The binder covers a patch of helices, strands and loops on a flavin reductase family protein from an unclassified Salinisphaera. This surface mixes charged and polar side chains with nonpolar ones, and the binder, a 116-residue nanobody, meets it with its three CDR loops and part of its framework.

Target sequence: MRQENLAYASSLAQPRVDGDLFRRCVSRFATGVTVVTVGDTQHGFHGTTANSFVSVSLAPPTVLISLKPGRMHDLIRRAGRYGISILNDNQKDLSSHFAGQRDPGRSCGIDRHIDVPILKDSMAHLICELTSTVNVHDHTLFIGEVIGCDHQEASPLIFYGSEYANLNAAG

Starting binder sequence: QVQLQESGGGLVQAGGSLRLSCAASGNTSGIDTMGWYRQAPGKEREFVAGIGGSYPLYADSVKGRFTISRDNAKNTVYLQMNSLKPEDTAVYYCAASDSDQWWDYWGQGTQVTVSS

Residues are numbered sequentially along each chain, not by an antibody scheme. All structures here are modeled, and the effects on binding are estimates that no experiment has tested. Each design is compared with the working design, the best one so far.

## Design 1: Gln101Lys

Does binding survive Gln101Lys in CDR3 intact? Yes, and it is predicted to improve.

Gln101 only grazes the target's Ala50, Asn51, Lys68 and His139, and lysine stays just as loosely against the last three. Binder Trp102 gains packing against target Phe22, while binder Asp100 loses hydrogen bonds to target Thr48 and Lys68. These mixed changes do not clearly explain the gain. Lys101 enters the working design.

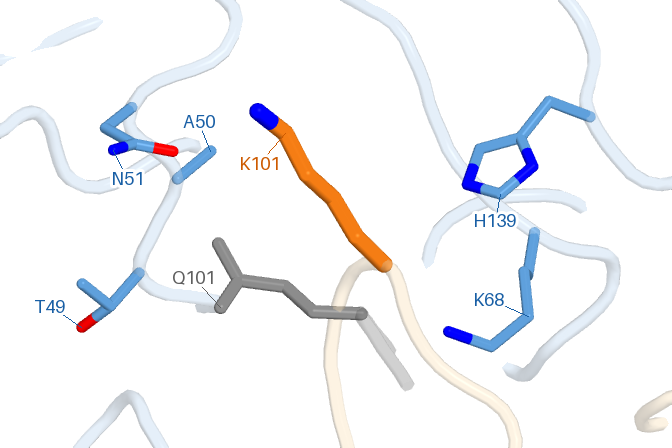
Gln101Lys near target Asn51, Lys68 and His139, with the old side chain gray, the new one orange and target residues blue. In every panel, a dashed line is a polar contact in that particular model; some don't hold up in repeat predictions, and the text doesn't count them.

## Design 2: Gly52Leu

Is the Gly52Leu variant a poorer binder than the working design? Yes, it is predicted to be a far poorer one.

Gly52, in CDR2, lies lightly against the target's Pro69, Gly70 and Asp74. The variant cannot be placed reliably on the target, so its contacts are unknown. A bulky leucine may simply not fit where glycine lets the backbone come close.

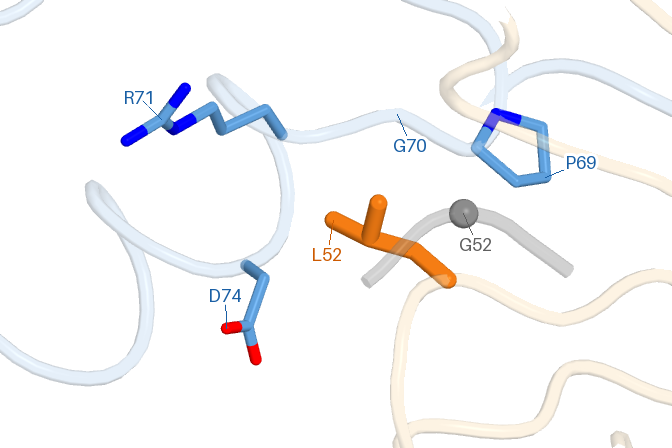
Gly52Leu beside target Pro69, Gly70, Arg71 and Asp74.

## Design 3: Asp32Asn and Tyr55Phe

Does the variant with Asp32Asn and Tyr55Phe bind less or more avidly than the working design? Much less avidly, by prediction.

Asp32 in CDR1 skims target residues Pro69 to Arg71. Tyr55 in CDR2 rests against target His73 and Arg77 and hydrogen-bonds to the arginine. The substitutions remove a negative charge and a hydroxyl, each near a target arginine. Either loss could matter, but they come together and the modeled complex is uncertain.

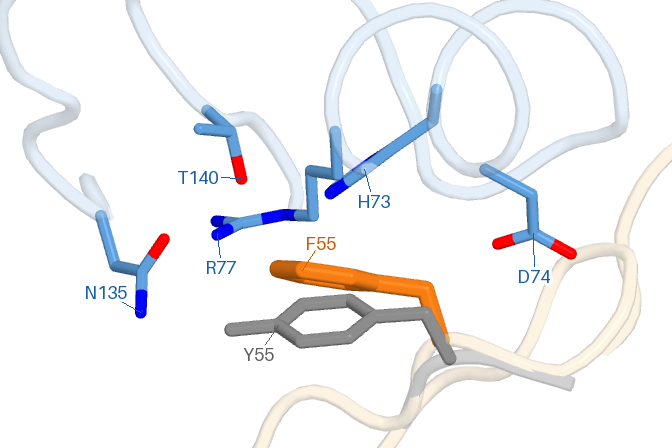
Tyr55Phe near target His73, Asp74 and Arg77, with the variant laid onto the earlier design's pose.

## Design 4: Ser54Gly

Is Ser54Gly in CDR2 worth making? Not for binding, where little change is expected.

Ser54 hydrogen-bonds to target Arg78 and, through its backbone, to target Asp74. Glycine keeps no lasting contact, and binder Tyr55 also loses its backbone bond to Asp74. A new backbone bond between binder Gly52 and target Gly70 may compensate. The working design keeps serine.

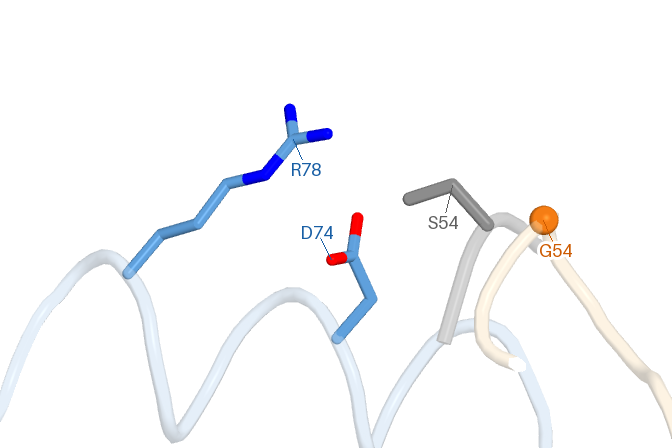
Ser54Gly beside target Asp74 and Arg78.

## Design 5: Ser54Asp and Asp98Glu

Does pairing Ser54Asp with Asp98Glu improve binding, or is it a liability? Neither; the pair is predicted to be about neutral.

Asp54 forms a salt bridge with target Arg78 but also brings its negative charge near target Asp74, so attraction and repulsion probably compete. In CDR3, Glu98 just reaches target Ala99, whereas Asp98 has no consistent partner. Binder Ser97 also gains packing against target Lys68. The pair is not adopted.

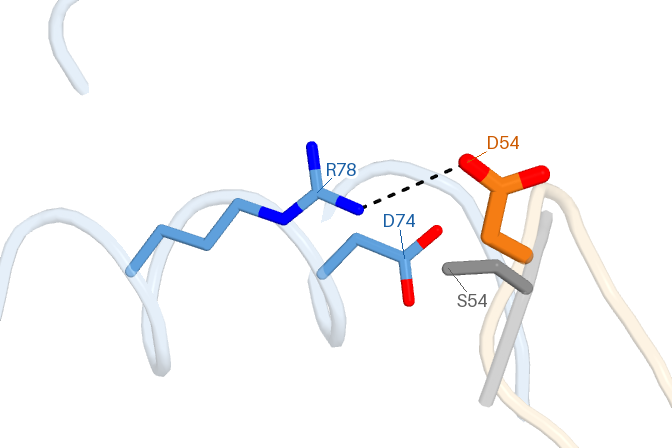
Ser54Asp with target Asp74 and Arg78.

## Design 6: Asp32His and Ser97Glu

Does binding survive Asp32His and Ser97Glu intact? No, it is predicted to weaken sharply.

In the working design, Ser97 of CDR3 hydrogen-bonds to target Lys68, and binder Asp32 brushes the target's Pro69, Gly70 and Arg71. Glutamate might seem a natural partner for lysine, yet no dependable arrangement of the complex emerges. Both new side chains are larger and may crowd this stretch, though neither can be blamed separately.

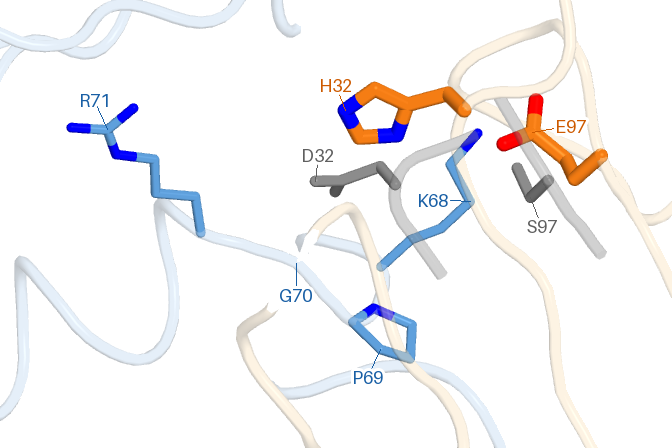
Ser97Glu and Asp32His around target Lys68, Pro69, Gly70 and Arg71.

## Design 7: Asp98Glu

Is the variant with Asp98Glu alone a poorer binder than the working design? No, it is predicted to be a better one.

The longer side chain makes only a glancing contact with target Ala99, so the benefit may be indirect. Binder Asp100 now packs against target Leu67, and the backbone of target Pro69 bonds to binder Gly52 instead of Thr33. The result suggests that Asp54 cancels this benefit in design 5. Glu98 joins Lys101 in the working design.

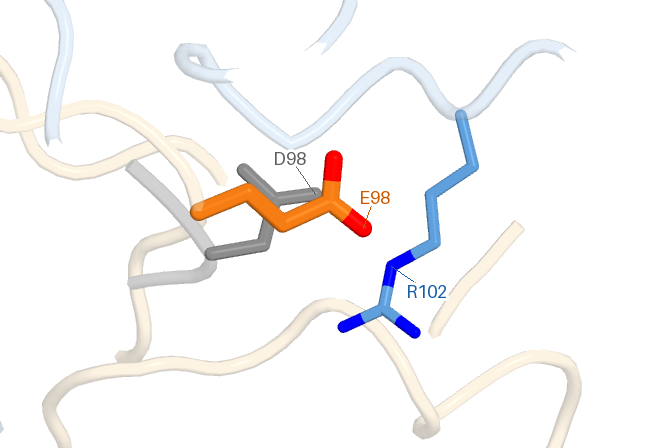
Asp98Glu shown with target Arg102.

## Design 8: Gly53Asp and Lys101Leu

With Gly53Asp and Lys101Leu, does the binder hold the target less or more avidly? Far less avidly, according to the prediction.

Gly53 in CDR2 sits lightly against target Pro69 and Asp74. Aspartate gains a backbone bond to Asp74 but puts like charges together. Leu101 loses the backbone bond that Lys101 makes to target Lys68 and only grazes its surroundings, and binder Asp100 loses its own backbone bond to that lysine. Either substitution could contribute.

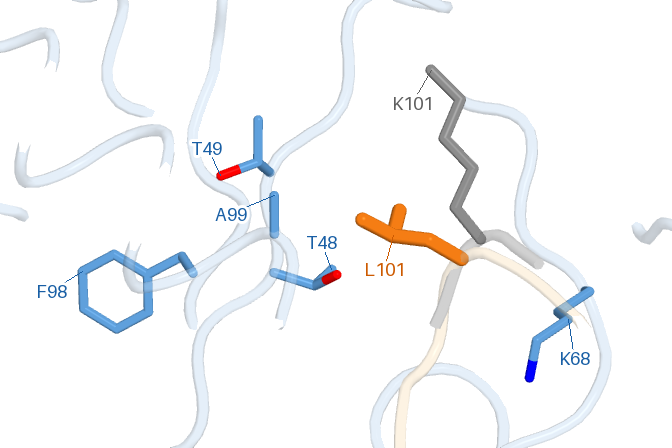
Lys101Leu near target Thr48, Thr49, Lys68 and Ala99, with the old binder laid onto the new pose.

## Design 9: Glu98Ser and Lys101Leu

Are Glu98Ser and Lys101Leu worth making together? Probably not; binding is predicted to fall steeply.

Ser98 exchanges a faint contact with target Ala99 for one with Gly100. Leu101 rests on target Ala50, and its backbone bonds to target His139 instead of Lys68. In CDR2, Gly52, Ser54 and Tyr55 lose backbone bonds to the target. Other hydrogen bonds appear, but apparently do not make up the loss.

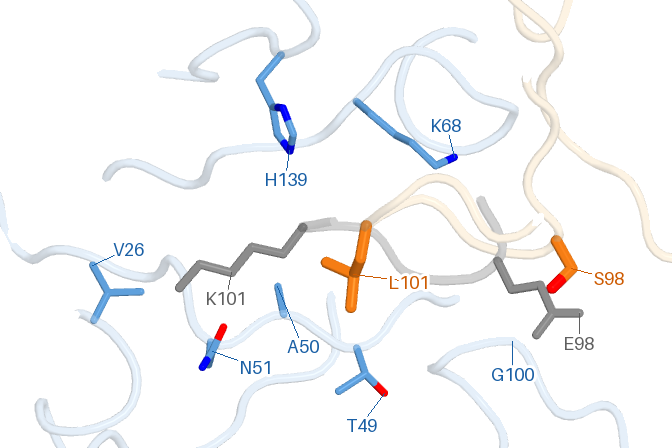
Lys101Leu and Glu98Ser with target Ala50, Lys68, Gly100 and His139.

## Design 10: Lys101Leu

Does Lys101Leu by itself improve binding, or is it a liability? In this working design, it is predicted to be a serious liability.

The backbone bond of binder residue 101 again moves from target Lys68 to His139, and leucine finds no firm packing. Binder Asp100 loses its hold on target Leu67 and its backbone bond to His139, while gaining a bond to Thr48. The loop, as shaped here, seems to rearrange without burying the hydrophobic side chain. Lys101 stays.

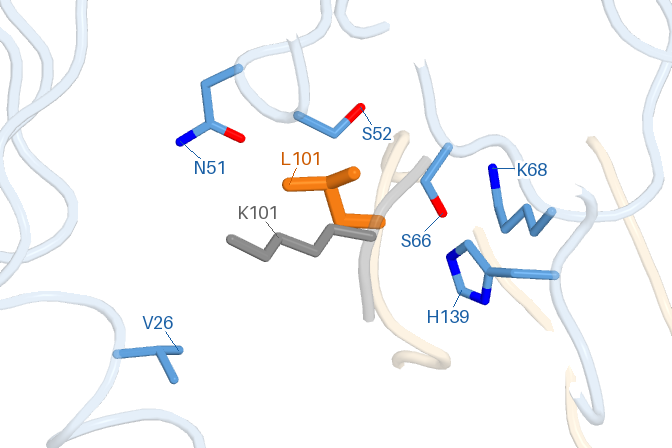
Lys101Leu among target Asn51, Ser66, Lys68 and His139.

## Design 11: Ser54Gly and Lys101Gln

Does binding come through Ser54Gly and Lys101Gln intact? No, a large drop is predicted.

Gly54 gives up the backbone bond to target Asp74. Gln101 gives up the one to target Lys68 and merely skims Asn51, Lys68 and His139. Designs 1 and 4 point toward the return to glutamine as the costlier change, but both lack Glu98, so this remains an inference.

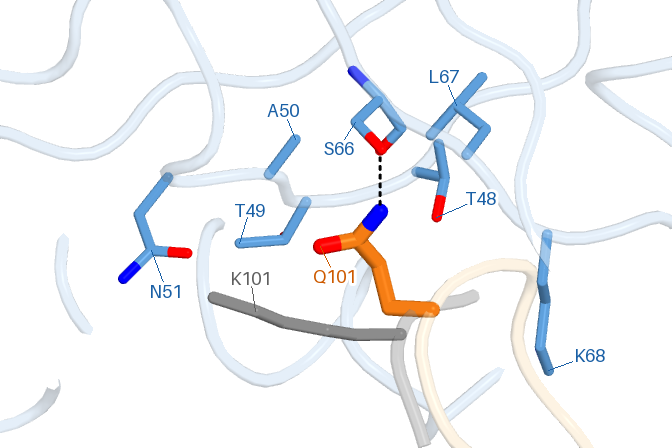
Lys101Gln near target Ala50, Asn51 and Lys68, with the old binder laid onto the new pose.

## Design 12: Thr33Ser

Is the Thr33Ser variant a poorer binder than the working design? Yes, it is computed to be poorer.

Thr33 in CDR1 packs against target Lys68 and Pro69. Serine hydrogen-bonds to the Pro69 backbone but loses that packing, and binder Gly52, Tyr55 and Asp100 lose backbone bonds to the target. Threonine's methyl group probably helps seat the binder against the proline ring and the lysine's carbon chain.

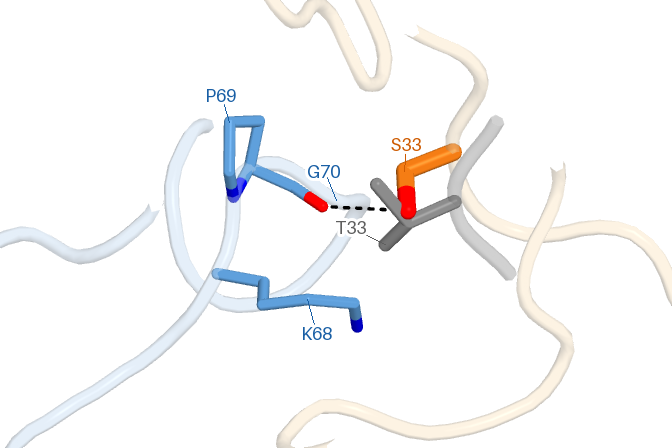
Thr33Ser beside target Lys68, Pro69 and Gly70.

## Design 13: Ile51Met and Tyr55Gln

Does the CDR2 variant with Ile51Met and Tyr55Gln bind less or more avidly than the working design? It is expected to bind less avidly.

Methionine, like isoleucine, hardly reaches target Pro69. Gln55 keeps tyrosine's contacts with target Asp74 but not its packing against Arg77, and binder Asp32 loses packing against target Gly70. Aromatic rings pair well with arginine, so the missing ring is a plausible cause, though it is not tested alone.

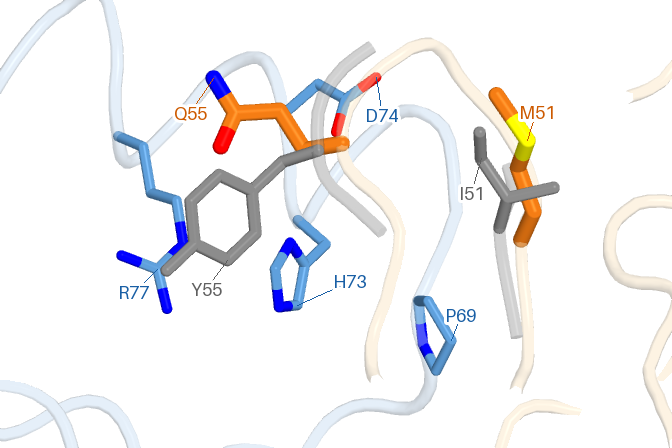
Tyr55Gln and Ile51Met with target Pro69, His73, Asp74 and Arg77.

## Design 14: Leu57Pro

Is Leu57Pro in CDR2 worthwhile? Probably not; predicted binding falls a long way.

Leu57 nestles among the target's Pro69, Asn135, Asp138 and His139, bridging separate stretches of the chain. With proline, modeling yields no trustworthy complex. Proline is shorter and has no backbone NH, so it may both remove this packing and distort the binder locally.

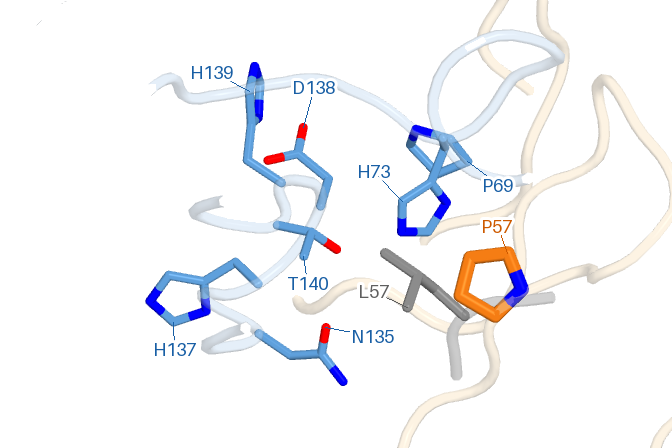
Leu57Pro among target Pro69, Asn135, Asp138 and His139.

## Design 15: Lys101Leu and Trp103Pro

Does combining Lys101Leu with Trp103Pro in CDR3 improve binding, or is it a liability? It is predicted to improve binding greatly.

Trp103 lies against target Lys68 and Asp138 and hydrogen-bonds to the latter, whereas Pro103 rests on target Arg23. Leu101 gives up the backbone bond to Lys68 and settles among the target's Thr49, Ala50, Asn51, Phe159 and Tyr164, a partly aromatic pocket suited to a hydrophobic side chain. Binder Asp100 gains a salt bridge with target Lys68, and binder Ser99 packs against target Ala99.

Since Lys101Leu alone fares badly, proline probably reshapes the loop so that leucine can reach this pocket. Trp103Pro is not tested alone. Both substitutions are kept.

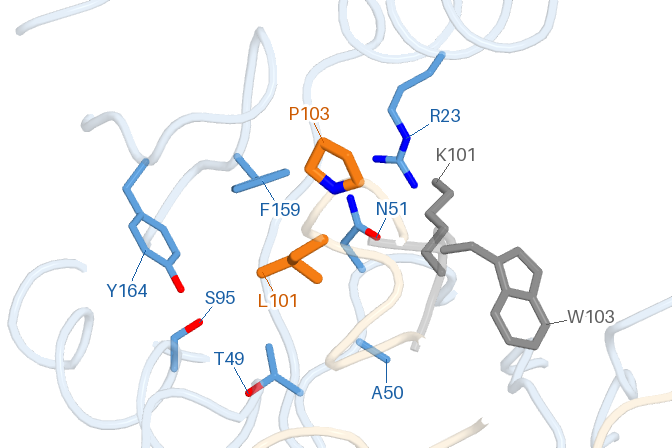
Lys101Leu and Trp103Pro with target Arg23, Thr49, Ala50, Asn51, Phe159 and Tyr164, with the old binder laid onto the new pose.

## What the predictions favor

Design 15 is the best overall. It differs from the start by Asp98Glu, Gln101Leu and Trp103Pro, and is predicted to bind far better, with a confidently modeled interface.

Final binder sequence: QVQLQESGGGLVQAGGSLRLSCAASGNTSGIDTMGWYRQAPGKEREFVAGIGGSYPLYADSVKGRFTISRDNAKNTVYLQMNSLKPEDTAVYYCAASESDLWPDYWGQGTQVTVSS

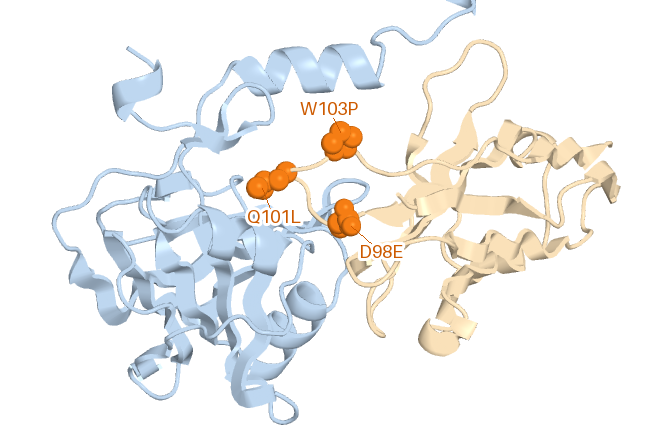
The whole final complex, with the target pale blue, the binder pale orange and the side chains that differ from the start as orange spheres.

In CDR3, the predictions favor hydrophobic Leu101 together with Pro103, which leaves Leu101 and Trp102 against the target's Phe159 and Tyr164. Target Lys68 is met by polar and acidic partners, the binder's Ser97, Asp100 and Asp104. Glutamate is preferred to aspartate at binder position 98, despite little direct contact.

Around target Pro69, they favor the binder's branched Thr33, tiny Gly52 and nonpolar Leu57, with aromatic Tyr55 against target His73 and Arg77. Framework residues Tyr37 and Phe47 cover target Asp138, and framework Glu44 bonds to target Arg16, although none of these is varied.

In the binder, the predictions argue against bulk at 52, proline at 57, trimming Thr33 to serine, and leucine at 101 while Trp103 remains. More tentatively, they discourage replacing Tyr55 or adding negative charge beside target Asp74.